# A minibinder against an RNA 2',3'-cyclic phosphodiesterase

The target is an RNA 2',3'-cyclic phosphodiesterase from Roseobacteraceae, or possibly one domain of it. Its site is largely helical, with a nonpolar patch bordered by arginines.

Target sequence: MRLFVALPLPEEARDALSDLQTGLRVGRQVGADQFHVTLAFFAEVAPQQLADLDAALEEIRAWPFDVAFSGVDIFGGSKPRLVAAMVRPSPELETLHRAVQGAARLAGLRPERQKFKPHVTLARFGARPPAGLADEVQRYLSDTARAEIPGFVAQGITLTRSTLGGGAPVYDDLAVYPFRPLPDGWADL

Starting binder, 65 residues: MDEEAKEFIKEYKEIMEEGGEKSDYSDEELLDIYDYLKLINPDAVKKYIKKLKKSIKELIEKNKQ

A model of the two together, with the target as the first chain:
């Protein structure tokens, strides 16, 4: 079973990123209902590991925190692989990412160590891009360089199954793990 | 890495060594586990260590039989 743990986006953030996508003329656009910030990905998870991962994630007691976007950028350099809205690093997000990694390890999963670059993928490109794709991507990055992308409050995480086949992946949320509310008063300092 | 995290990693390794077992985790993996335990409740680190000690003690007693 192919799984990932992610921050879901609220409707307002999905709408803002969907509007941002309309300027991109190349690639396969990610549907707004599929936008997320990946915290961990697992290519193959056995039933007992899934049960243990679910139990571990359910015990996380994190607080809601602000997610800010730093702009639109690409992965893949001169051969773009995807276009994303990049998420600004924060202590809360980095701590949550490490905790999700720890939960996975206790469930007997061995996620690969990679530098955490939080982002929301907007579009993906195939292995054989059409002529002019890199130029169109650079035009899009230039056009969106001053875009102000509204942030959101992360209020929980999801455990999501990804099913491959046909065209775009199909996502099914297997579980949702809400954060507890912020304390009254000065919690946002 | 904070001092509590360093102490957790050290204590984990001492318990595993006492049982004649190799550590299941690298230091970085143990830090991930520590960060998870800190997010689930105030006593989770101590409870994990206590459970690990119990498991190793049971393994030692089983091997004597």
């Amino acid at each position: 079973m192919r799984l990932f743990v992610a921050l879901p986006l609220p409707e307002e953030a999905r709408d803002a990123l969907s509007d941002l996508q309309t300027g991109l003329r190349v690639g396969r656009q990610v549907g707004a209902d599929q936008f997320h910030v990946t915290l961990a990905f697992f290519a193959e998870v056995a039933p007992q590991q899934l049960a243990d991962l679910d139990a571990a994630l359910e015990e996380i007691r994190a607080w809601p925190f602000d997610v800010a976007f730093s702009g639109v950028d690409i992965f893949g350099g001169s051969k773009p692989r995807l276009v994303a809205a990049m998420v600004r690093p924060s202590p809360e997000l980095e701590t949550l990412h490490r905790a999700v990694q720890g939960a996975a390890r206790l469930a007997g999963l061995r996620p690969e160590r990679q530098k955490f670059k939080p982002h929301v993928t907007l579009a993906r490109f195939g292995a054989r891009p059409p002529a002019g794709l890199a130029d169109e991507v650079q035009r899009y990055l230039s056009d969106t360089a001053r875009a102000e992308i509204p942030g959101f409050v992360a209020q929980g995480i999801t455990l999501t199954r990804s099913t491959l086949g046909g065209g775009a992946p199909v996502y099914d949320d297997l579980a949702v793990y809400p954060f507890r509310p912020l304390p009254d008063g000065w919690a946002d300092l | 890495m904070d001092e509590e995290a360093k102490e957790f990693i050290k204590e984990y390794k001492e318990i595993m060594e006492e049982g004649g077992e190799k550590s299941d985790y690298s230091d970085e993996e143990l830090l991930d586990i520590y960060d998870y335990l800190k997010l689930i409740n105030p006593d989770a680190v101590k409870k994990y260590i206590k459970k690990l000690k119990k498991s190793i003690k049971e393994l030692i007693e089983k091997n004597k039989q």

The target's A56, I60, A99, G102, A103 and L106 form the patch, and its R98, R105, R110 and R113 supply positive charge. The binder meets them mainly through its helix 2. Residues discussed here belong to the binder if numbered below 50, and otherwise to the target.

All the structures and binding outcomes here are computed, and none is measured. Each trial mutates the best design so far, called the template.

## Along helix 2

Trial 1 is E28K+L39F. E28 forms a salt bridge with target R113, while L39 touches A99 and hydrogen-bonds to R61, backbone to backbone. Is this an improvement or a regression?

Prediction: a regression. The model cannot place the binder reliably. Lysine may repel R113, or phenylalanine may crowd its neighbors.

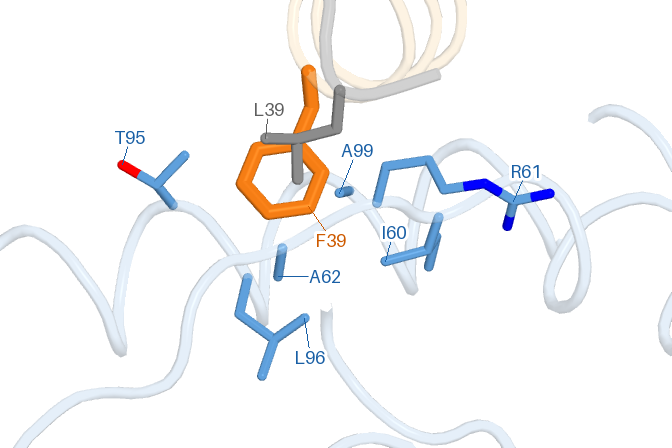
L39F near target R61, T95 and A99, with the old side chain gray, the new one orange and target residues blue. In every panel, a dashed line is a polar contact in that particular model; only those that persist from model to model count as bonds in the text.

Trial 2 is I33N. I33 rests against target R105 and L106. How does the variant compare with the template?

Prediction: it binds more weakly. No dependable pose emerges. A polar amide probably suits L106 and the hydrocarbon stem of R105 less well than isoleucine does.

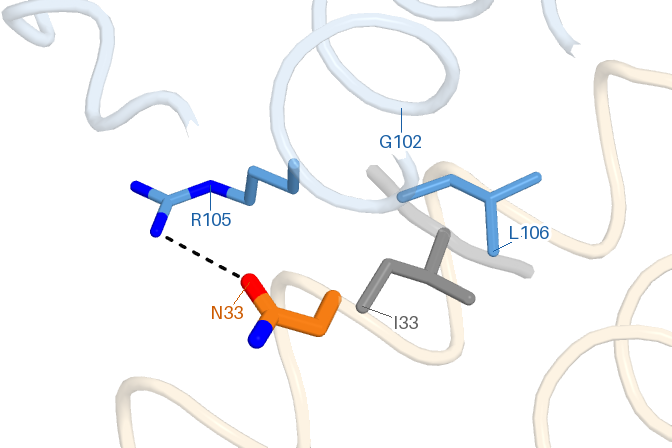
I33N beside target G102, R105 and L106.

Trial 3 is L31D, replacing a leucine that leans on target R98. What happens to binding?

Prediction: it increases greatly, and this becomes the template. D31 has no lasting target contact, although P42 now meets W186 and A44 meets E59. Negative charge near arginines may help, but the contacts do not explain so large a gain.

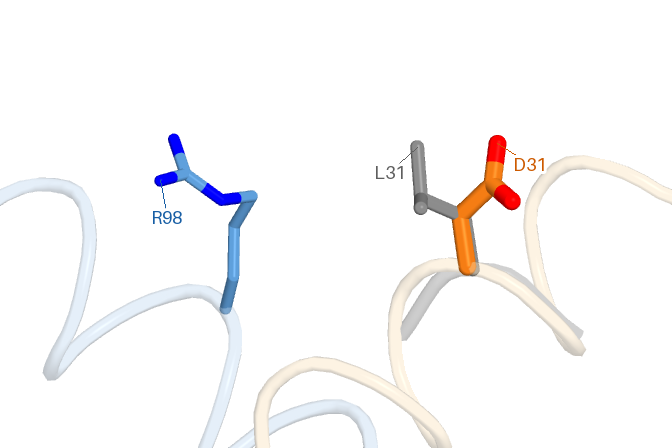
L31D beside target R98.

Trial 4 is E28F+Y36D. E28 pairs with target R113, and Y36 covers the nonpolar patch while hydrogen-bonding to the backbone of A56. Does this hurt binding?

Prediction: yes, badly. The binder's position becomes uncertain. Burying a charge in the patch is probably costly, though a salt-bridge partner is removed too.

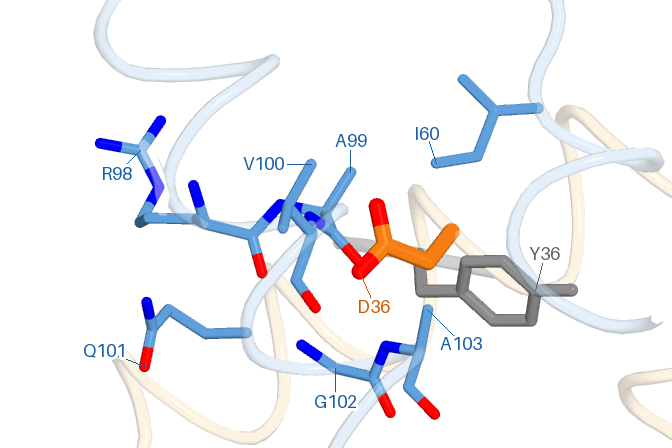
Y36D, laid onto the template's pose, near target I60, A99, G102 and A103.

## Helix 2 and the loop before it

Trial 5 is Y25F+L39M. In this template, loop residue Y25 lies against target R105, and L39 against T95 and A99. Improvement or regression?

Prediction: a regression. F25 contacts R110 instead, while M39 keeps leucine's contacts and adds L96. Reaching more of the target is no guarantee of a better design, and either mutation could be responsible.

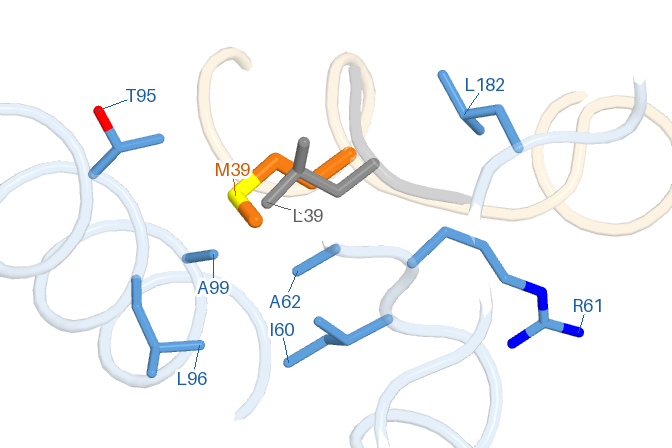
L39M near target R61, T95, L96 and A99.

Trial 6 is L39A alone, shortening the side chain that meets target T95 and A99. How does this variant bind?

Prediction: more weakly than the template. The backbone bond to R61 survives, but the side-chain contacts go, as do the distant links from D24 to R110 and E28 to R113. Leucine may help seat the whole helix.

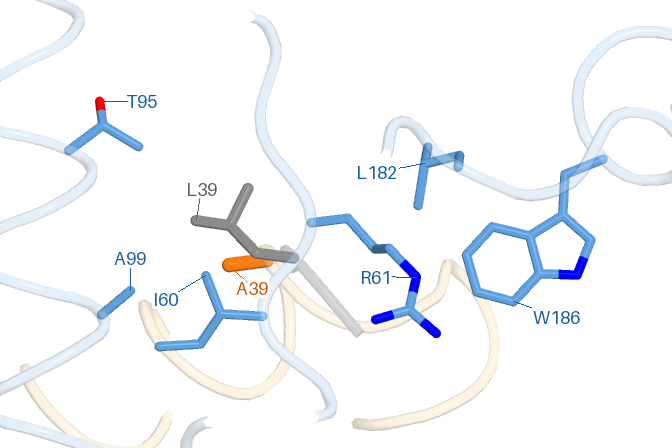
L39A near target R61, T95 and A99.

Trial 7 is D35I+Y36F. D35 forms a salt bridge with target R98, and Y36 covers the patch with its hydrogen bond to A56. What happens to binding?

Prediction: it increases, and both mutations enter the template. I35 lies against R98 and A99, and F36 covers the same patch without the hydrogen bond. D31 and D32 now form salt bridges with R98, while A44 leaves E59. The pair plausibly extends the nonpolar face as neighbors take over the charge pairing.

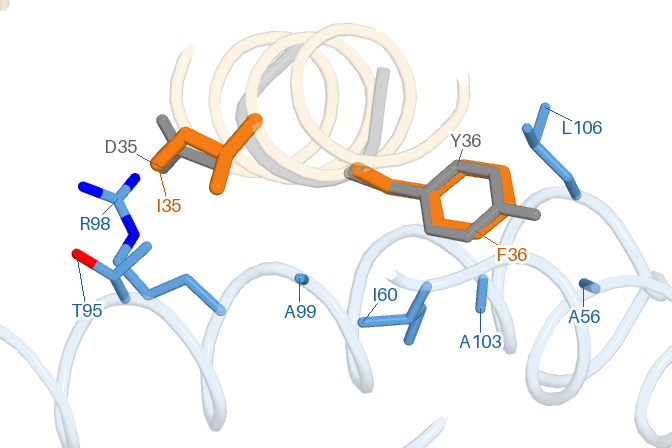
D35I+Y36F among target A56, I60, R98, A99, A103 and L106.

Trial 8 is E29D+F36L. E29 pairs with target R105 and R110, and F36 spans the patch. Does this hurt?

Prediction: yes, severely. D29 pairs with R105 and R113, but L36 reaches only I60 and A103, and L39 loses its backbone bond to R61. An underfilled patch is a likely cause, though E29D may contribute.

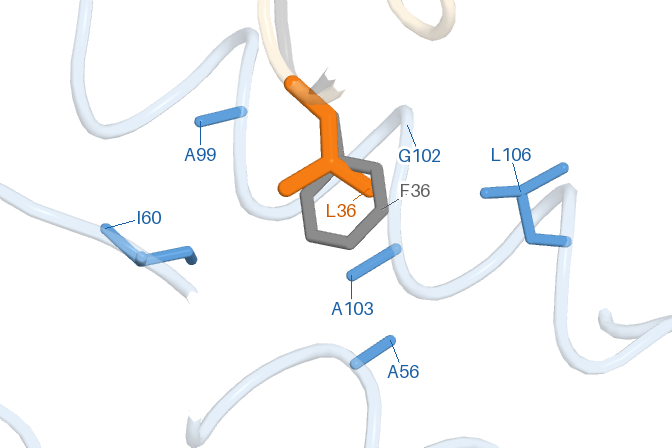
F36L against target A56, I60, A99, G102, A103 and L106.

## The flanking loops and the nonpolar face

Trial 9 is E21L, at a loop position with no persistent target contact. Is it an improvement or a regression?

Prediction: neither; it performs about on par, and the template stays. Leucine finds no steady partner either, which likely explains the indifference.

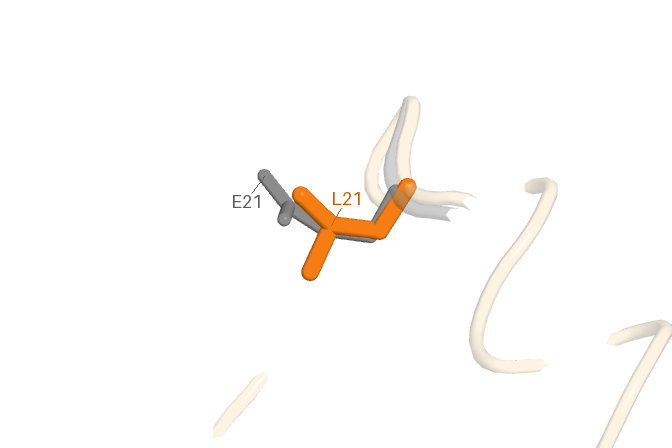
E21L, with no target residue close enough to be drawn.

Trial 10 is F36S alone, replacing the ring that stretches across the patch from target A56 to L106. How does this variant compare?

Prediction: it binds far more weakly. The binder shifts, and S36 touches only Q101. D24 and Y25 make new bonds to R110, but E28 loses R113. The ring appears to anchor the pose in a way that a small polar side chain cannot.

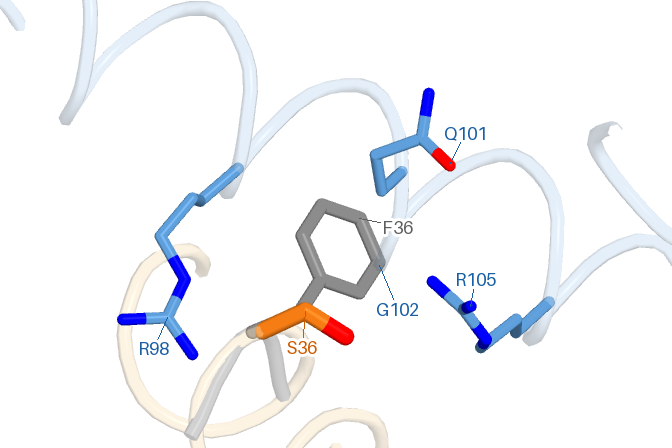
F36S near target R98, Q101, G102 and R105, with the old binder laid onto the new pose.

Trial 11 is L39M+I40V. Here L39's steady contact is its backbone bond to target R61, and I40 touches E59. What happens to binding?

Prediction: it decreases. M39 adds T95 and A99, V40 keeps E59, and backbone atoms of E59 and A56 gain hydrogen bonds. However, N41 and P42 both leave W186, which may outweigh those gains.

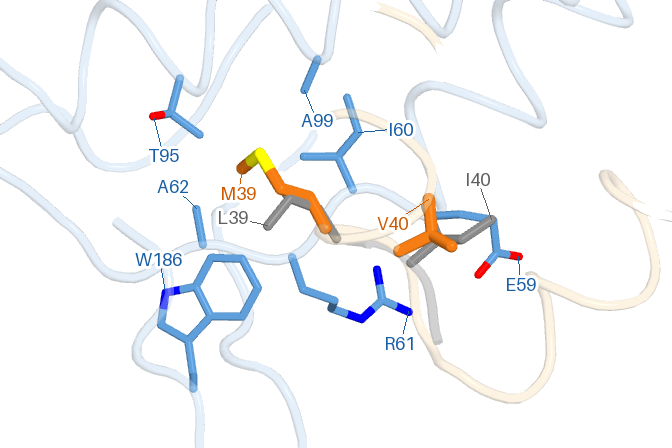
L39M+I40V near target E59, R61, T95, A99 and W186.

Trial 12 is I35Y+N41D. I35 contacts target R98 and A99, and N41 rests on W186. Does this hurt binding?

Prediction: yes, greatly. Y35 trades A99 for T95, D41 only grazes W186, and E28 loses its salt bridge to R113. Tyrosine may be too bulky here, or a charge may be unwelcome beside the tryptophan.

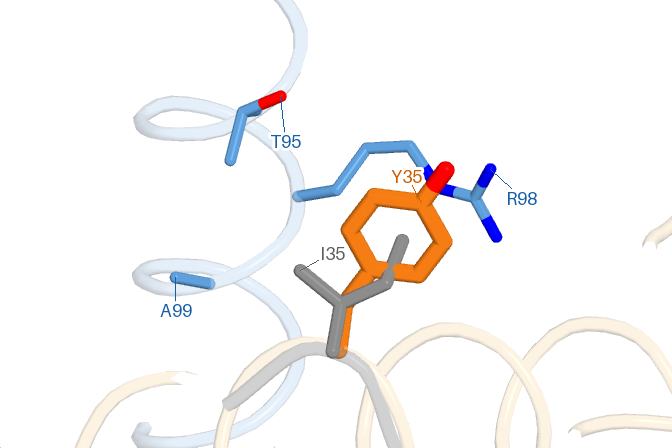
I35Y beside target T95, R98 and A99.

## The charged and nonpolar ends of helix 2

Trial 13 is D32G+L37K. D32 touches target Q101 and forms salt bridges with R98 and R113, while L37 just brushes L106. Improvement or regression?

Prediction: a large regression. No reliable arrangement is found. Glycine removes a central charge and may loosen the helix, while lysine adds positive charge near an already positive site.

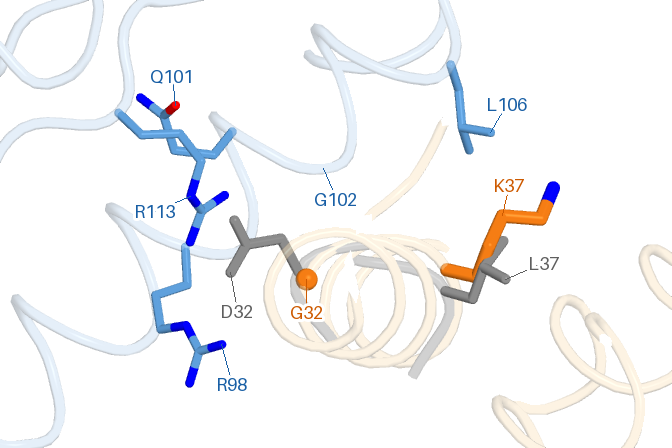
D32G+L37K, laid onto the template's pose, near target R98, Q101, L106 and R113.

Trial 14 is L39S, at the residue whose backbone bonds to target R61. How does this variant bind?

Prediction: far more weakly. That bond persists, but Y25 leaves R110, E28 no longer rests against R113, and N41 leaves W186. As with alanine, a small side chain seems to unsettle distant contacts, and serine's polarity may add to the cost.

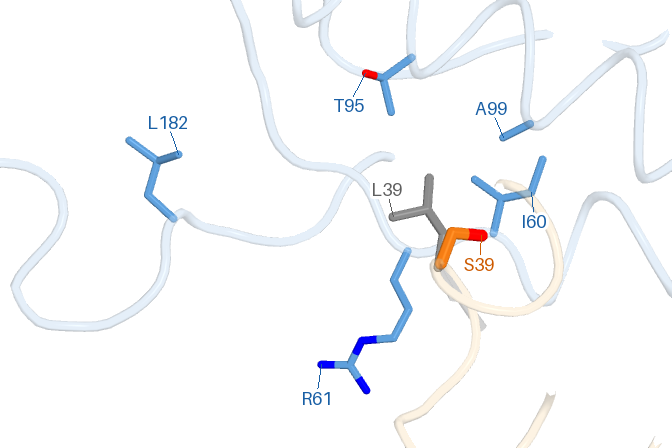
L39S near target R61, T95 and A99.

Trial 15 is E28D+D31Y. E28 pairs with target R113, and D31 with R98. What happens to binding?

Prediction: it increases, and both mutations join the template. D28 pairs with both arginines, Y31 lies against R98, and I35 gains T95, though Y25 loses R110. Perhaps D28 takes over the charge pairing while the ring covers the arginine, but neither mutation is tested alone.

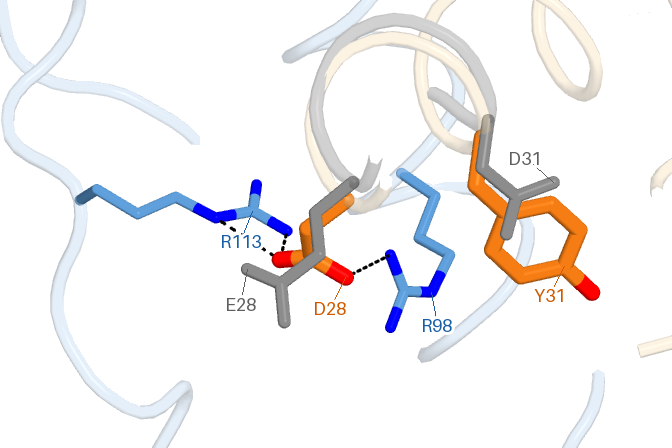
E28D+D31Y beside target R98 and R113.

Trial 16 is L39W+P42M. L39 now touches target T95 as well as bonding to R61, and P42 rests on W186. Does this hurt?

Prediction: yes, badly. The model settles on no trustworthy pose. Tryptophan may overfill the space, or losing proline may relax the loop.

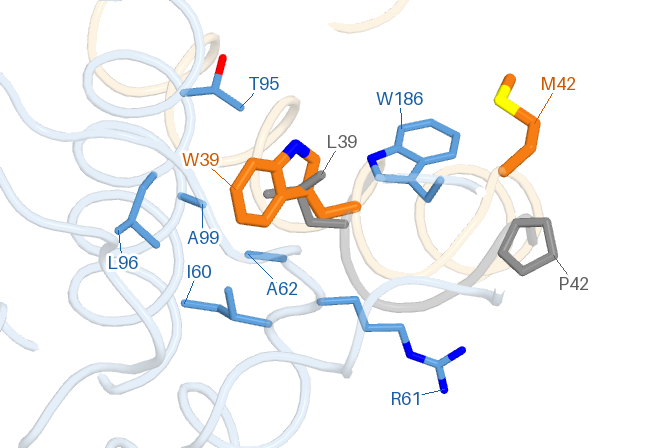
L39W+P42M near target R61, T95, A99 and W186.

## The interface as a whole

The best design comes from trial 15 and differs from the start by E28D+L31Y+D35I+Y36F. It is predicted to bind far better, with a confidently modelled interface.

Final sequence: MDEEAKEFIKEYKEIMEEGGEKSDYSDDELYDIYIFLKLINPDAVKKYIKKLKKSIKELIEKNKQ

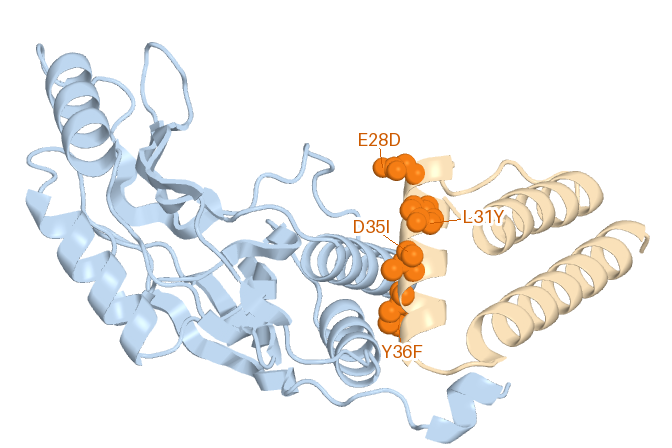
The whole final complex, with the target pale blue, the binder pale orange and side chains that differ from the start as orange spheres.

The predictions favor an aromatic ring at binder position 36, covering the target's nonpolar patch. Around it they favor I33 against L106, I35 against A99, and leucine at 39, beside T95 with its backbone bonded to R61. I40 meets E59, and N41 and P42 meet W186.

Facing the arginines, they favor acidic residues at 28, 29 and 32 to pair with R98, R105 and R113. Position 31 does well as aspartate, or as tyrosine when accompanied by D28.

They argue against serine at 36, a polar residue at 33 and small residues at 39. Bulky rings at 35 or 39, leucine or aspartate at 36, methionine at 39 and removal of the acid at 28 or 32 also look unfavorable, though each is seen only alongside another mutation.